User: The target is the DUF7832 domain-containing protein from Prosthecobacter.

Target sequence: MNQPKVYDKAKWHFETVDQHGLPEEHASHHIVFFFRWCIENDFVSEWLRTEWPEDYAAVRDGQLSALDYFEKLDLCLIDDMLTDEGNAFASAYFEYETGRYIDDLLATLKGDLPSEYHIPFNEDTYGRLRQVMDSRYAAWKTGNVASVSKKRKWWQFWK

Starting minibinder sequence: QLYPKDFSDEAARAMARDFEKLRNMDEEEREDFLKDMNKDADGNARPKLKFFKDGSLQLIVDFPDGRVIIYLYKGNKLYLLLDKKKQ

A model of the two together, with the target as the first chain:
């Protein structure tokens, strides 16, 4: 039996976002930056495209924002939402413990802000992060895995 | 100290995010996380969580050889409280 891989859930960040005094939707922004990039690279799964075709068409046409699309998908980023290529890259890059996505997000967009949850969520911030994600994906495709993987999980140092 | 001396800032951030997740997970999600953590540690780690009224939590890891590691996550900071080596 295949267990679904859950990459992230907005709810896992609600308490931290609340402690910062921020609106709850700020818990989703770091996830949606990556999910929007996946949508734009045609990594939305066949399942999502066939099961809810009107929503998929709307997000592709710009009638529905990536954030609103993510909200319709229950605020979770799960492997059944992505193609095989999307999952291969997400596992290498987005994965918290071993990937560099959060490091790139912070390096690109955090600046002097108190946290990643304070990062403005708009076309400018996405455009800046997209360039980094494009570069990481290009390097990953050519077999240059040093740029998108190879961090060990921190508990592997127990050995 | 906030984390083991050998850890990069990136590793320390990953630790802190995992503790943030564990704080917000339901019981089944936590059990799955700890099970996977043990599998990655060659099946010999016995991790468990303690939660406190102030919203902090500890991860306590016992090993068969007598090693014990205790982490505390409090105030969005990670502390290494104990790393008792087998001796």
């Amino acid at each position: 039996m295949n267990q679904p891989k859950v990459y992230d859930k907005a709810k896992w960040h609600f308490e931290t976002v609340d402690q910062h005094g921020l609106p709850e939707e700020h818990a989703s922004h770091h996830i949606v930056f990556f999910f929007r990039w996946c949508i734009e690279n045609d990594f939305v799964s066949e399942w999502l495209r066939t099961e809810w075709p009107e929503d998929y068409a709307a997000v592709r046409d710009g009638q529905l924002s990536a954030l609103d699309y993510f909200e319709k998908l229950d605020l979770c980023l799960i492997d059944d939402m992505l193609t095989d290529e999307g999952n291969a890259f997400a596992s290498a890059y987005f994965e918290y413990e071993t990937g560099r996505y959060i490091d790139d997000l912070l390096a690109t967009l955090k600046g002097d802000l108190p946290s990643e949850y304070h990062i403005p969520f708009n076309e400018d911030t996405y455009g800046r992060l997209r360039q980094v994600m494009d570069s990481r994906y290009a390097a990953w495709k050519t077999g240059n895995v040093a740029s998108v993987s190879k961090k060990r999980k921190w508990w592997q140092f127990w050995k | 100290q906030l984390y083991p001396k050998d850890f990069s800032d990136e590793a320390a951030r990953a630790m802190a995010r995992d503790f943030e997740k564990l704080r917000n997970m339901d019981e089944e999600e936590r059990e799955d996380f700890l099970k996977d953590m043990n599998k990655d540690a060659d099946g010999n780690a016995r991790p468990k969580l303690k939660f406190f009224k102030d919203g902090s939590l500890q991860l306590i890891v016992d090993f068969p050889d007598g090693r014990v590691i205790i982490y505390l996550y409090k105030g969005n900071k990670l502390y290494l409280l104990l790393d008792k080596k087998k001796q």

Model: Nothing here is measured: every structure and every effect on binding is a model's prediction.

User: Is editing the binder with E20A and D42T likely to make it stickier?

Model: No, likely less sticky, and the model cannot place it reliably. In helix 1, E20 hydrogen-bonds to target H13, T16 and Y117, which alanine cannot do. Threonine also lacks the charge for loop residue D42's salt bridge to target K159. Either loss could matter. The starting design remains the reference.

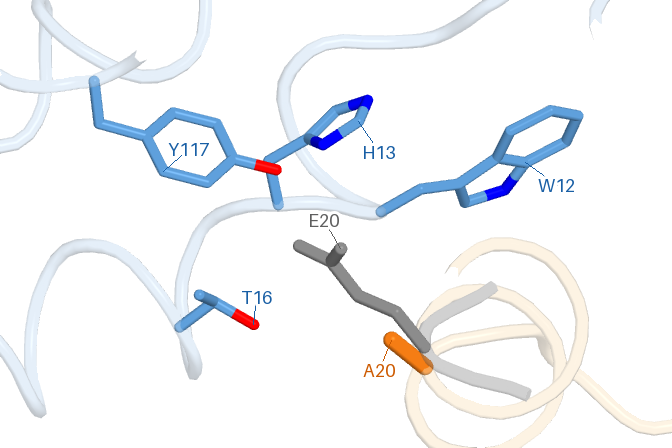
E20A near target H13, T16 and Y117, with the old side chain gray, the new one orange and target residues blue. Dashes in these pictures mark polar contacts in a single prediction; some don't hold up in repeat predictions, and the text doesn't count them.

User: Up, down or flat: how do E10R and E29A affect predicted binding?

Model: Far down, with no dependable binding position. E10R reverses a helix 1 charge beside target D103. In helix 2, E29 pairs with target K9 and K11 and rests against W12; alanine offers neither that charge nor that reach.

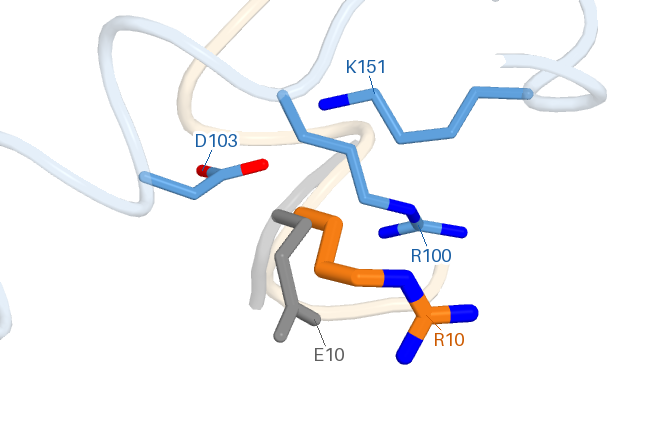
E10R, overlaid on the reference pose, near target R100, D103 and K151.

User: Would you expect E20R and K21L to help the binder engage?

Model: No, they should hinder it severely, leaving its placement uncertain. Arginine puts a long cation where E20 accepts hydrogen bonds. Leucine might preserve neighboring K21's contact with target W12 and Y96, but not its salt bridge to E97.

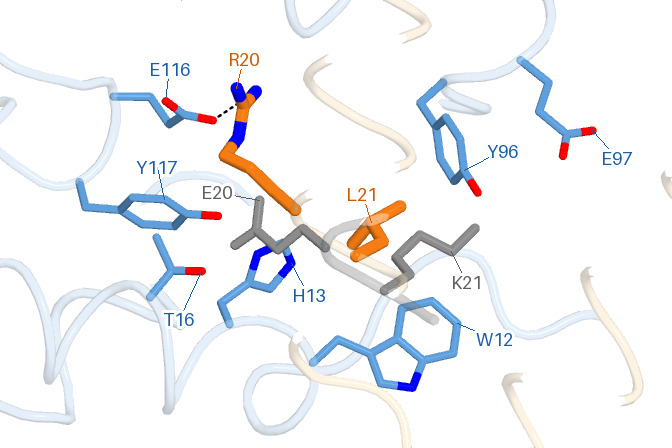
E20R and K21L near target W12, H13, Y96 and E97.

User: Do D26Q and E29M make it stick better?

Model: No, predicted binding is much worse, and no clear arrangement emerges. Loop residue D26 pairs with target K11, and E29 with both K9 and K11. Neutralizing both plausibly leaves those lysines without partners.

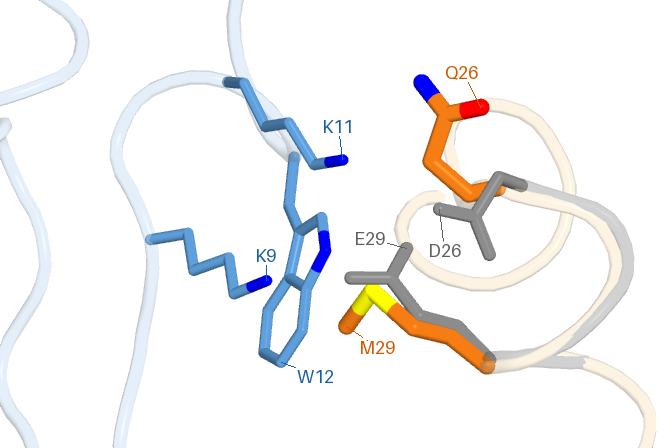
E29M and D26Q, overlaid on the reference pose, near target K9, K11 and W12.

User: Are R13Y and R67I likely to make it stickier?

Model: No, likely about unchanged. In helix 1, Y13 gives up arginine's salt bridge to target D103, but lies against I102 and L106 and hydrogen-bonds to E116. In strand 3, I67 loses the hydrogen bond to target W158's backbone. Gains and losses may cancel, and neither edit is kept.

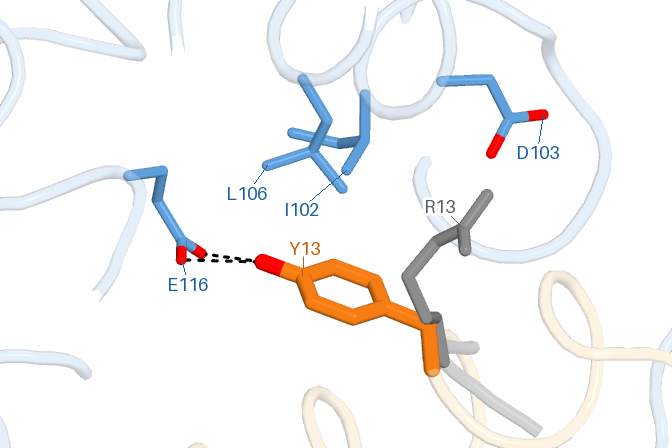
R13Y near target I102, D103, L106 and E116.

User: Up, down or flat for R17L and G55K?

Model: Up, the model predicts. In helix 1, L17 keeps arginine's contact with target Y96 and I102 while dropping its salt bridge to E116; leucine plausibly suits that hydrophobic patch. In strand 2, K55 reaches target E15, which glycine does not. Binder N76 also picks up target T16 and Q19, though some salt bridges elsewhere disappear. Both edits enter the reference.

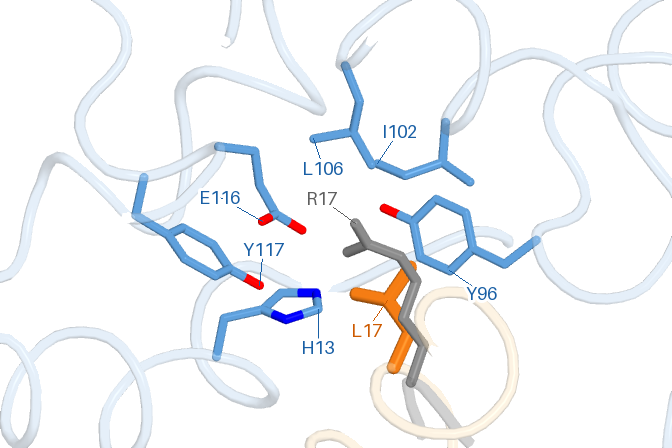
R17L near target Y96, I102 and E116.

User: Would you expect K21R and N24G to help?

Model: Yes, they should help. R21 retains the contact with target W12 and the salt bridge to E97, and adds H13 and Y96, perhaps because its flat charged group suits aromatic rings. G24, at the end of helix 1, loses asparagine's hydrogen bond to target W12's backbone and only grazes the target. The pair joins the reference.

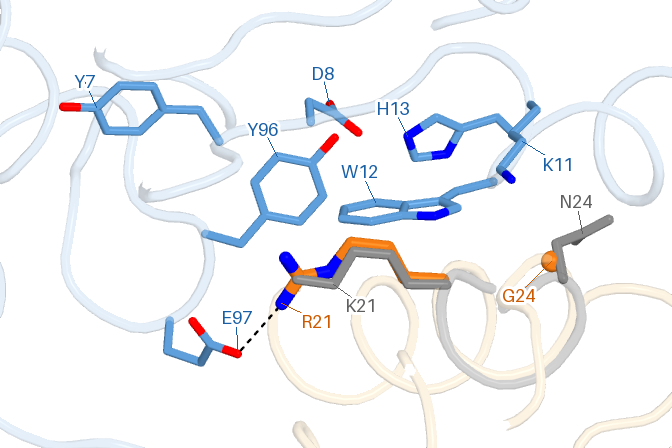
K21R and N24G near target W12, H13, Y96 and E97.

User: Do M15W and Y73S improve binding?

Model: No, they make predicted binding much worse. In helix 1, W15 touches target W154 as methionine does, but its rigid bulk may fit poorly. In strand 3, S73 loses only a faint contact with target T16, although removing the ring could disturb the binder's fold. Binder R23 also loses its hydrogen bond to T16.

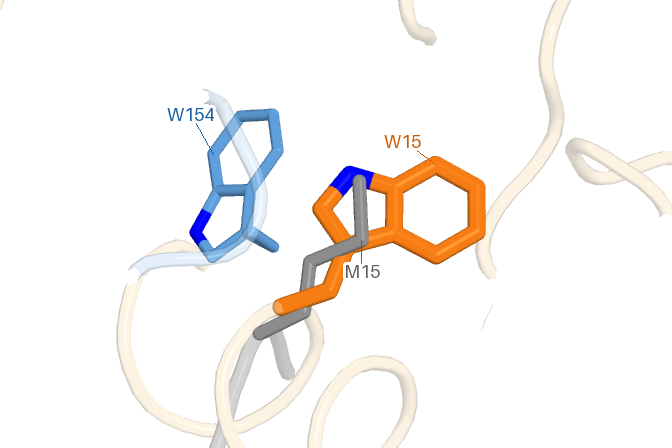
M15W beside target W154.

User: Are E20K and V61A likely to make it stickier?

Model: No, likely far less sticky, with no trustworthy placement. Lysine cannot accept hydrogen bonds as E20 presumably does from target H13 and Y117. Alanine also shrinks V61, a strand 2 residue that supports target W158.

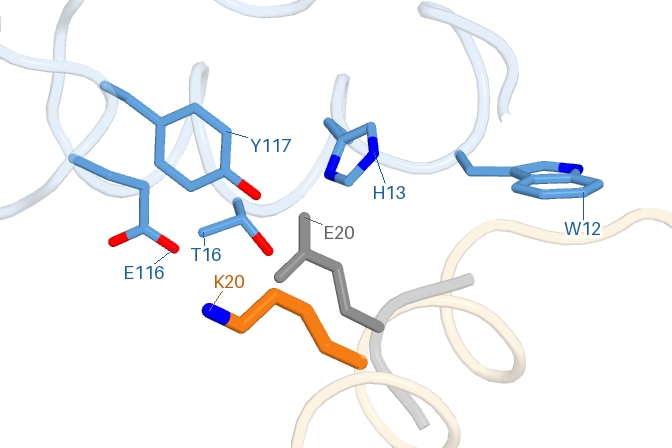
E20K near target H13, E116 and Y117.

User: Up, down or flat for E29P and F33P?

Model: Far down in the prediction, which settles on no reliable complex. E29's salt bridge to target K9 and hydrogen bond to W12 need its side chain. F33 only brushes target E97, but two prolines probably disrupt helix 2.

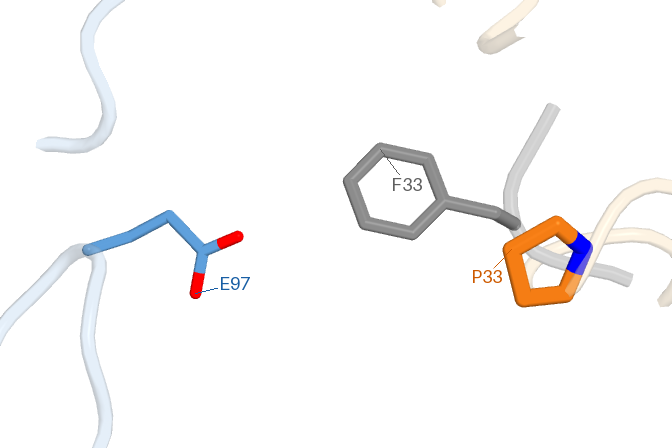
F33P, overlaid on the reference pose, near target E97.

User: Would you expect F7M and M37A to help?

Model: No, predicted engagement seems about the same. Loop residue 7 loses its contact with target F157. In helix 2, A37 still touches target W155 and W158 but no longer reaches W154. New contacts, including binder D18 against W154, may compensate. The reference stays.

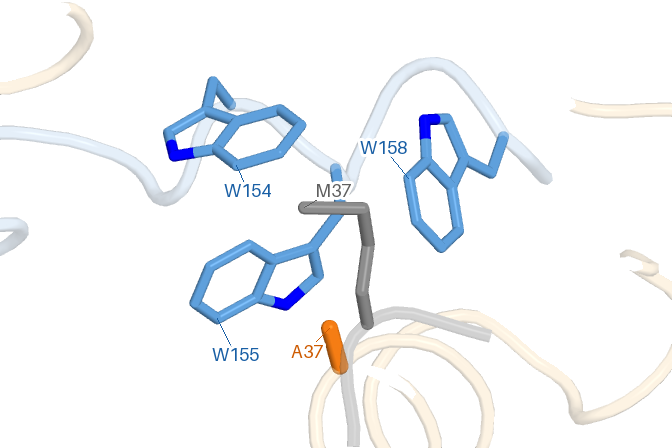
M37A near target W154, W155 and W158.

User: Do R23L and Y71F make it stick better?

Model: No, predicted binding is worse. In helix 1, L23 loses arginine's contact with target E15 and hydrogen bond to T16. In strand 3, F71 lacks the hydroxyl that bonds to target W158 and also leaves W154. Both positions may need their polar tips.

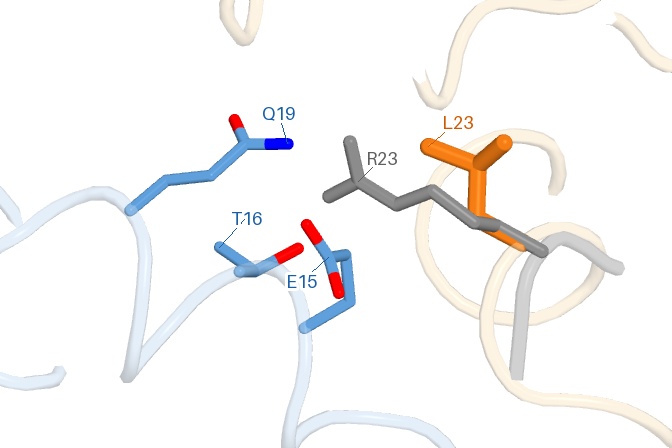
R23L near target E15, T16 and Q19.

User: Is R23L with M15R likely to make it stickier?

Model: No, likely far less sticky. L23 again makes no lasting target contact, R15 loses methionine's contact with target W154, and the binder shifts position. The drop is larger than with Y71F, suggesting that a charge suits position 15 poorly.

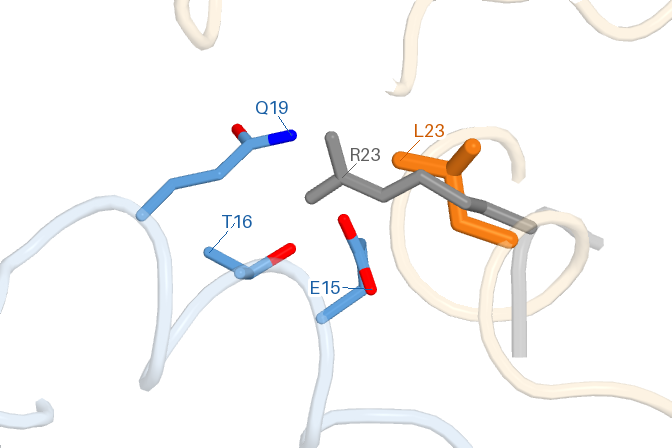
R23L beside target E15, T16 and Q19.

User: Up, down or flat for E10K and R23K?

Model: Far down, by the prediction. K10 removes a like-charge pairing with target D103, and K23 still touches E15 but hydrogen-bonds to Q19 instead of T16. These modest changes hardly explain the drop, though binder E20 also loses its hydrogen bond to target H13.

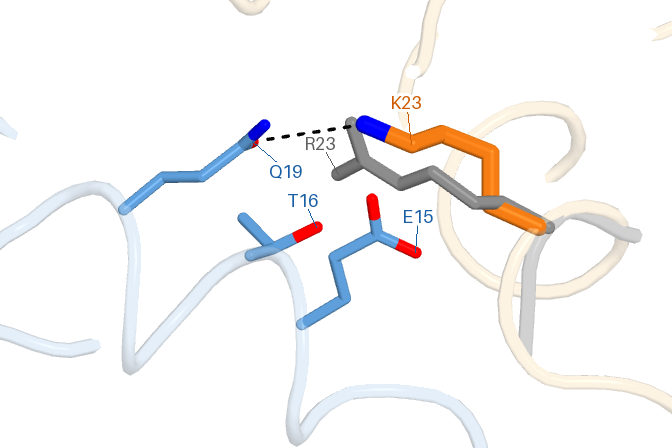
R23K near target E15, T16 and Q19.

User: Would you expect E20R and F63L to help?

Model: No, they should hinder engagement badly, and the binder's position becomes doubtful. Arginine might complement target E116, but it replaces the acid that bonds to H13 and Y117. In strand 2, leucine removes F63's ring from beside target W158.

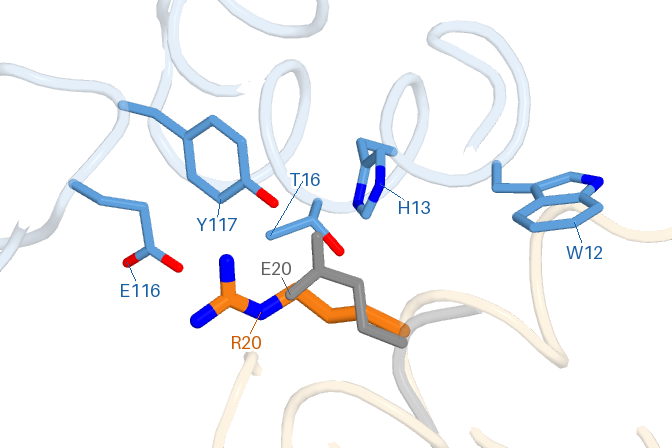
E20R, overlaid on the reference pose, near target H13, E116 and Y117.

User: Do D18M and N76G improve binding?

Model: No, predicted binding is much worse. In helix 1, M18 trades a hydrogen bond to target W154 for nonpolar contact and removes an acid from beside E97. G76 loses the loop's hydrogen bonds to target H20 and the T16 backbone. Binder R21's salt bridge also moves from target E97 to D8.

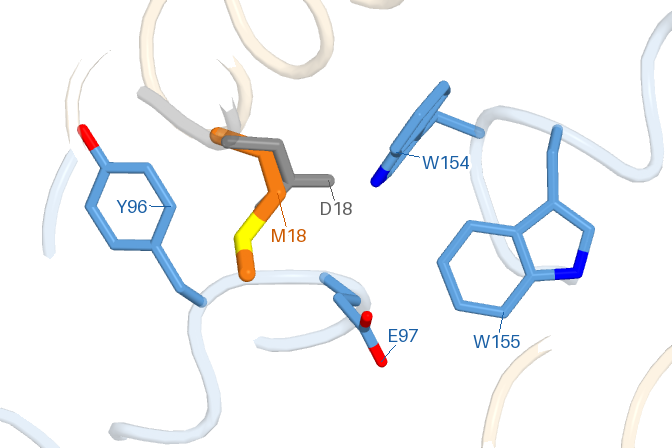
D18M near target E97, W154 and W155.

User: Is D18M with A41L likely to make it stickier?

Model: Yes, likely stickier. M18 again rests on target W154 without aspartate's repulsion from E97. In helix 2, A41 just skims target W158, whereas L41 lies against both W155 and W158, so the larger hydrophobic side chain may fill a gap. The contrast with the previous step suggests that N76G is costly, A41L is helpful, or both. This becomes the reference.

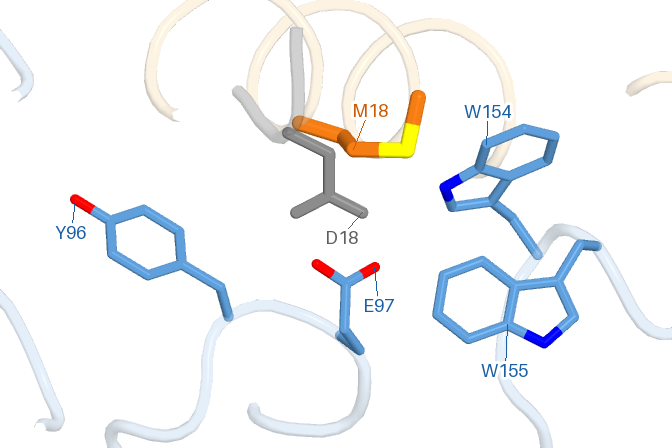
D18M beside target Y96, E97, W154 and W155.

User: Up, down or flat for M15A and E20K?

Model: Far down, the model predicts. A15 still touches target W154, but with less surface to offer. K20 gains a salt bridge to target E116 yet loses the hydrogen bond to Y117, and binder N76 loses its bond to the T16 backbone. The new charge pair apparently cannot make up for the losses.

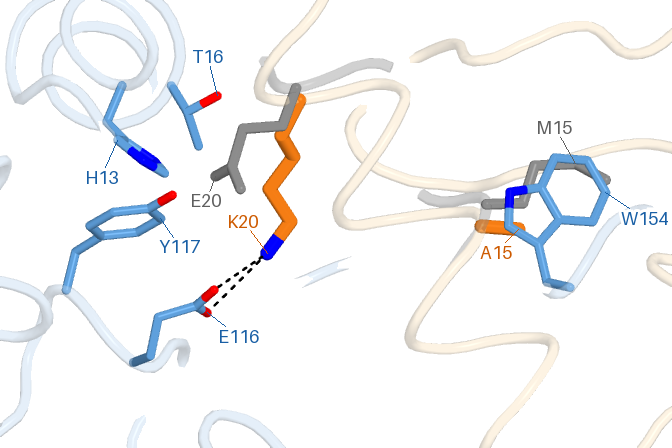
E20K and M15A near target T16, E116, Y117 and W154.

User: Which design is best overall, and what does this target want?

Model: The best carries R17L, D18M, K21R, N24G, A41L and G55K. It is predicted to bind far better than the start, with a confidently modelled interface.

Final sequence: QLYPKDFSDEAARAMALMFERLRGMDEEEREDFLKDMNKDLDGNARPKLKFFKDKSLQLIVDFPDGRVIIYLYKGNKLYLLLDKKKQ

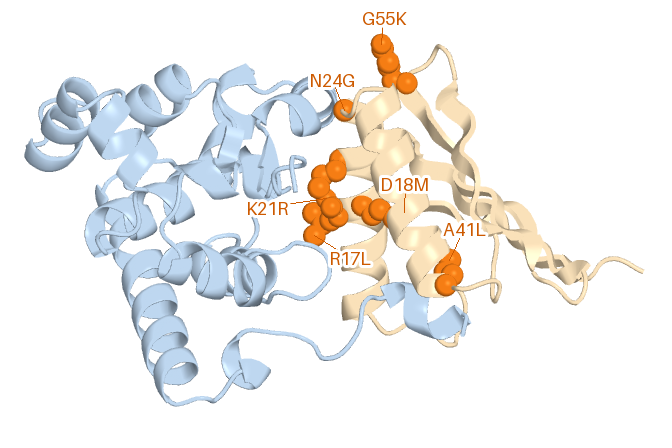
The final complex, with the target pale blue, the binder pale orange and side chains that differ from the start as orange spheres.

Every step pairs two edits, so lessons about single positions are inferences. The predictions favor a hydrophobic surface for target W154, W155 and W158, built from binder M15, M18, L41, V61, F63 and Y71. M37 lies there too, though a variant with alanine fares about as well. They also favor leucine at 17 against target Y96 and I102, and arginine at 21, which touches target W12, H13 and Y96 while pairing with E97.

The favored polar contacts are binder E20 with target Y117, E29 with K9 and W12, R23 and K55 with E15, and N76 with T16 and H20. Every variant replacing binder E10, M15, E20, R23 or E29 is predicted to bind worse, so the predictions favor keeping those side chains. They also argue against prolines in helix 2, and against trading E20's hydrogen bonding for a salt bridge to target E116.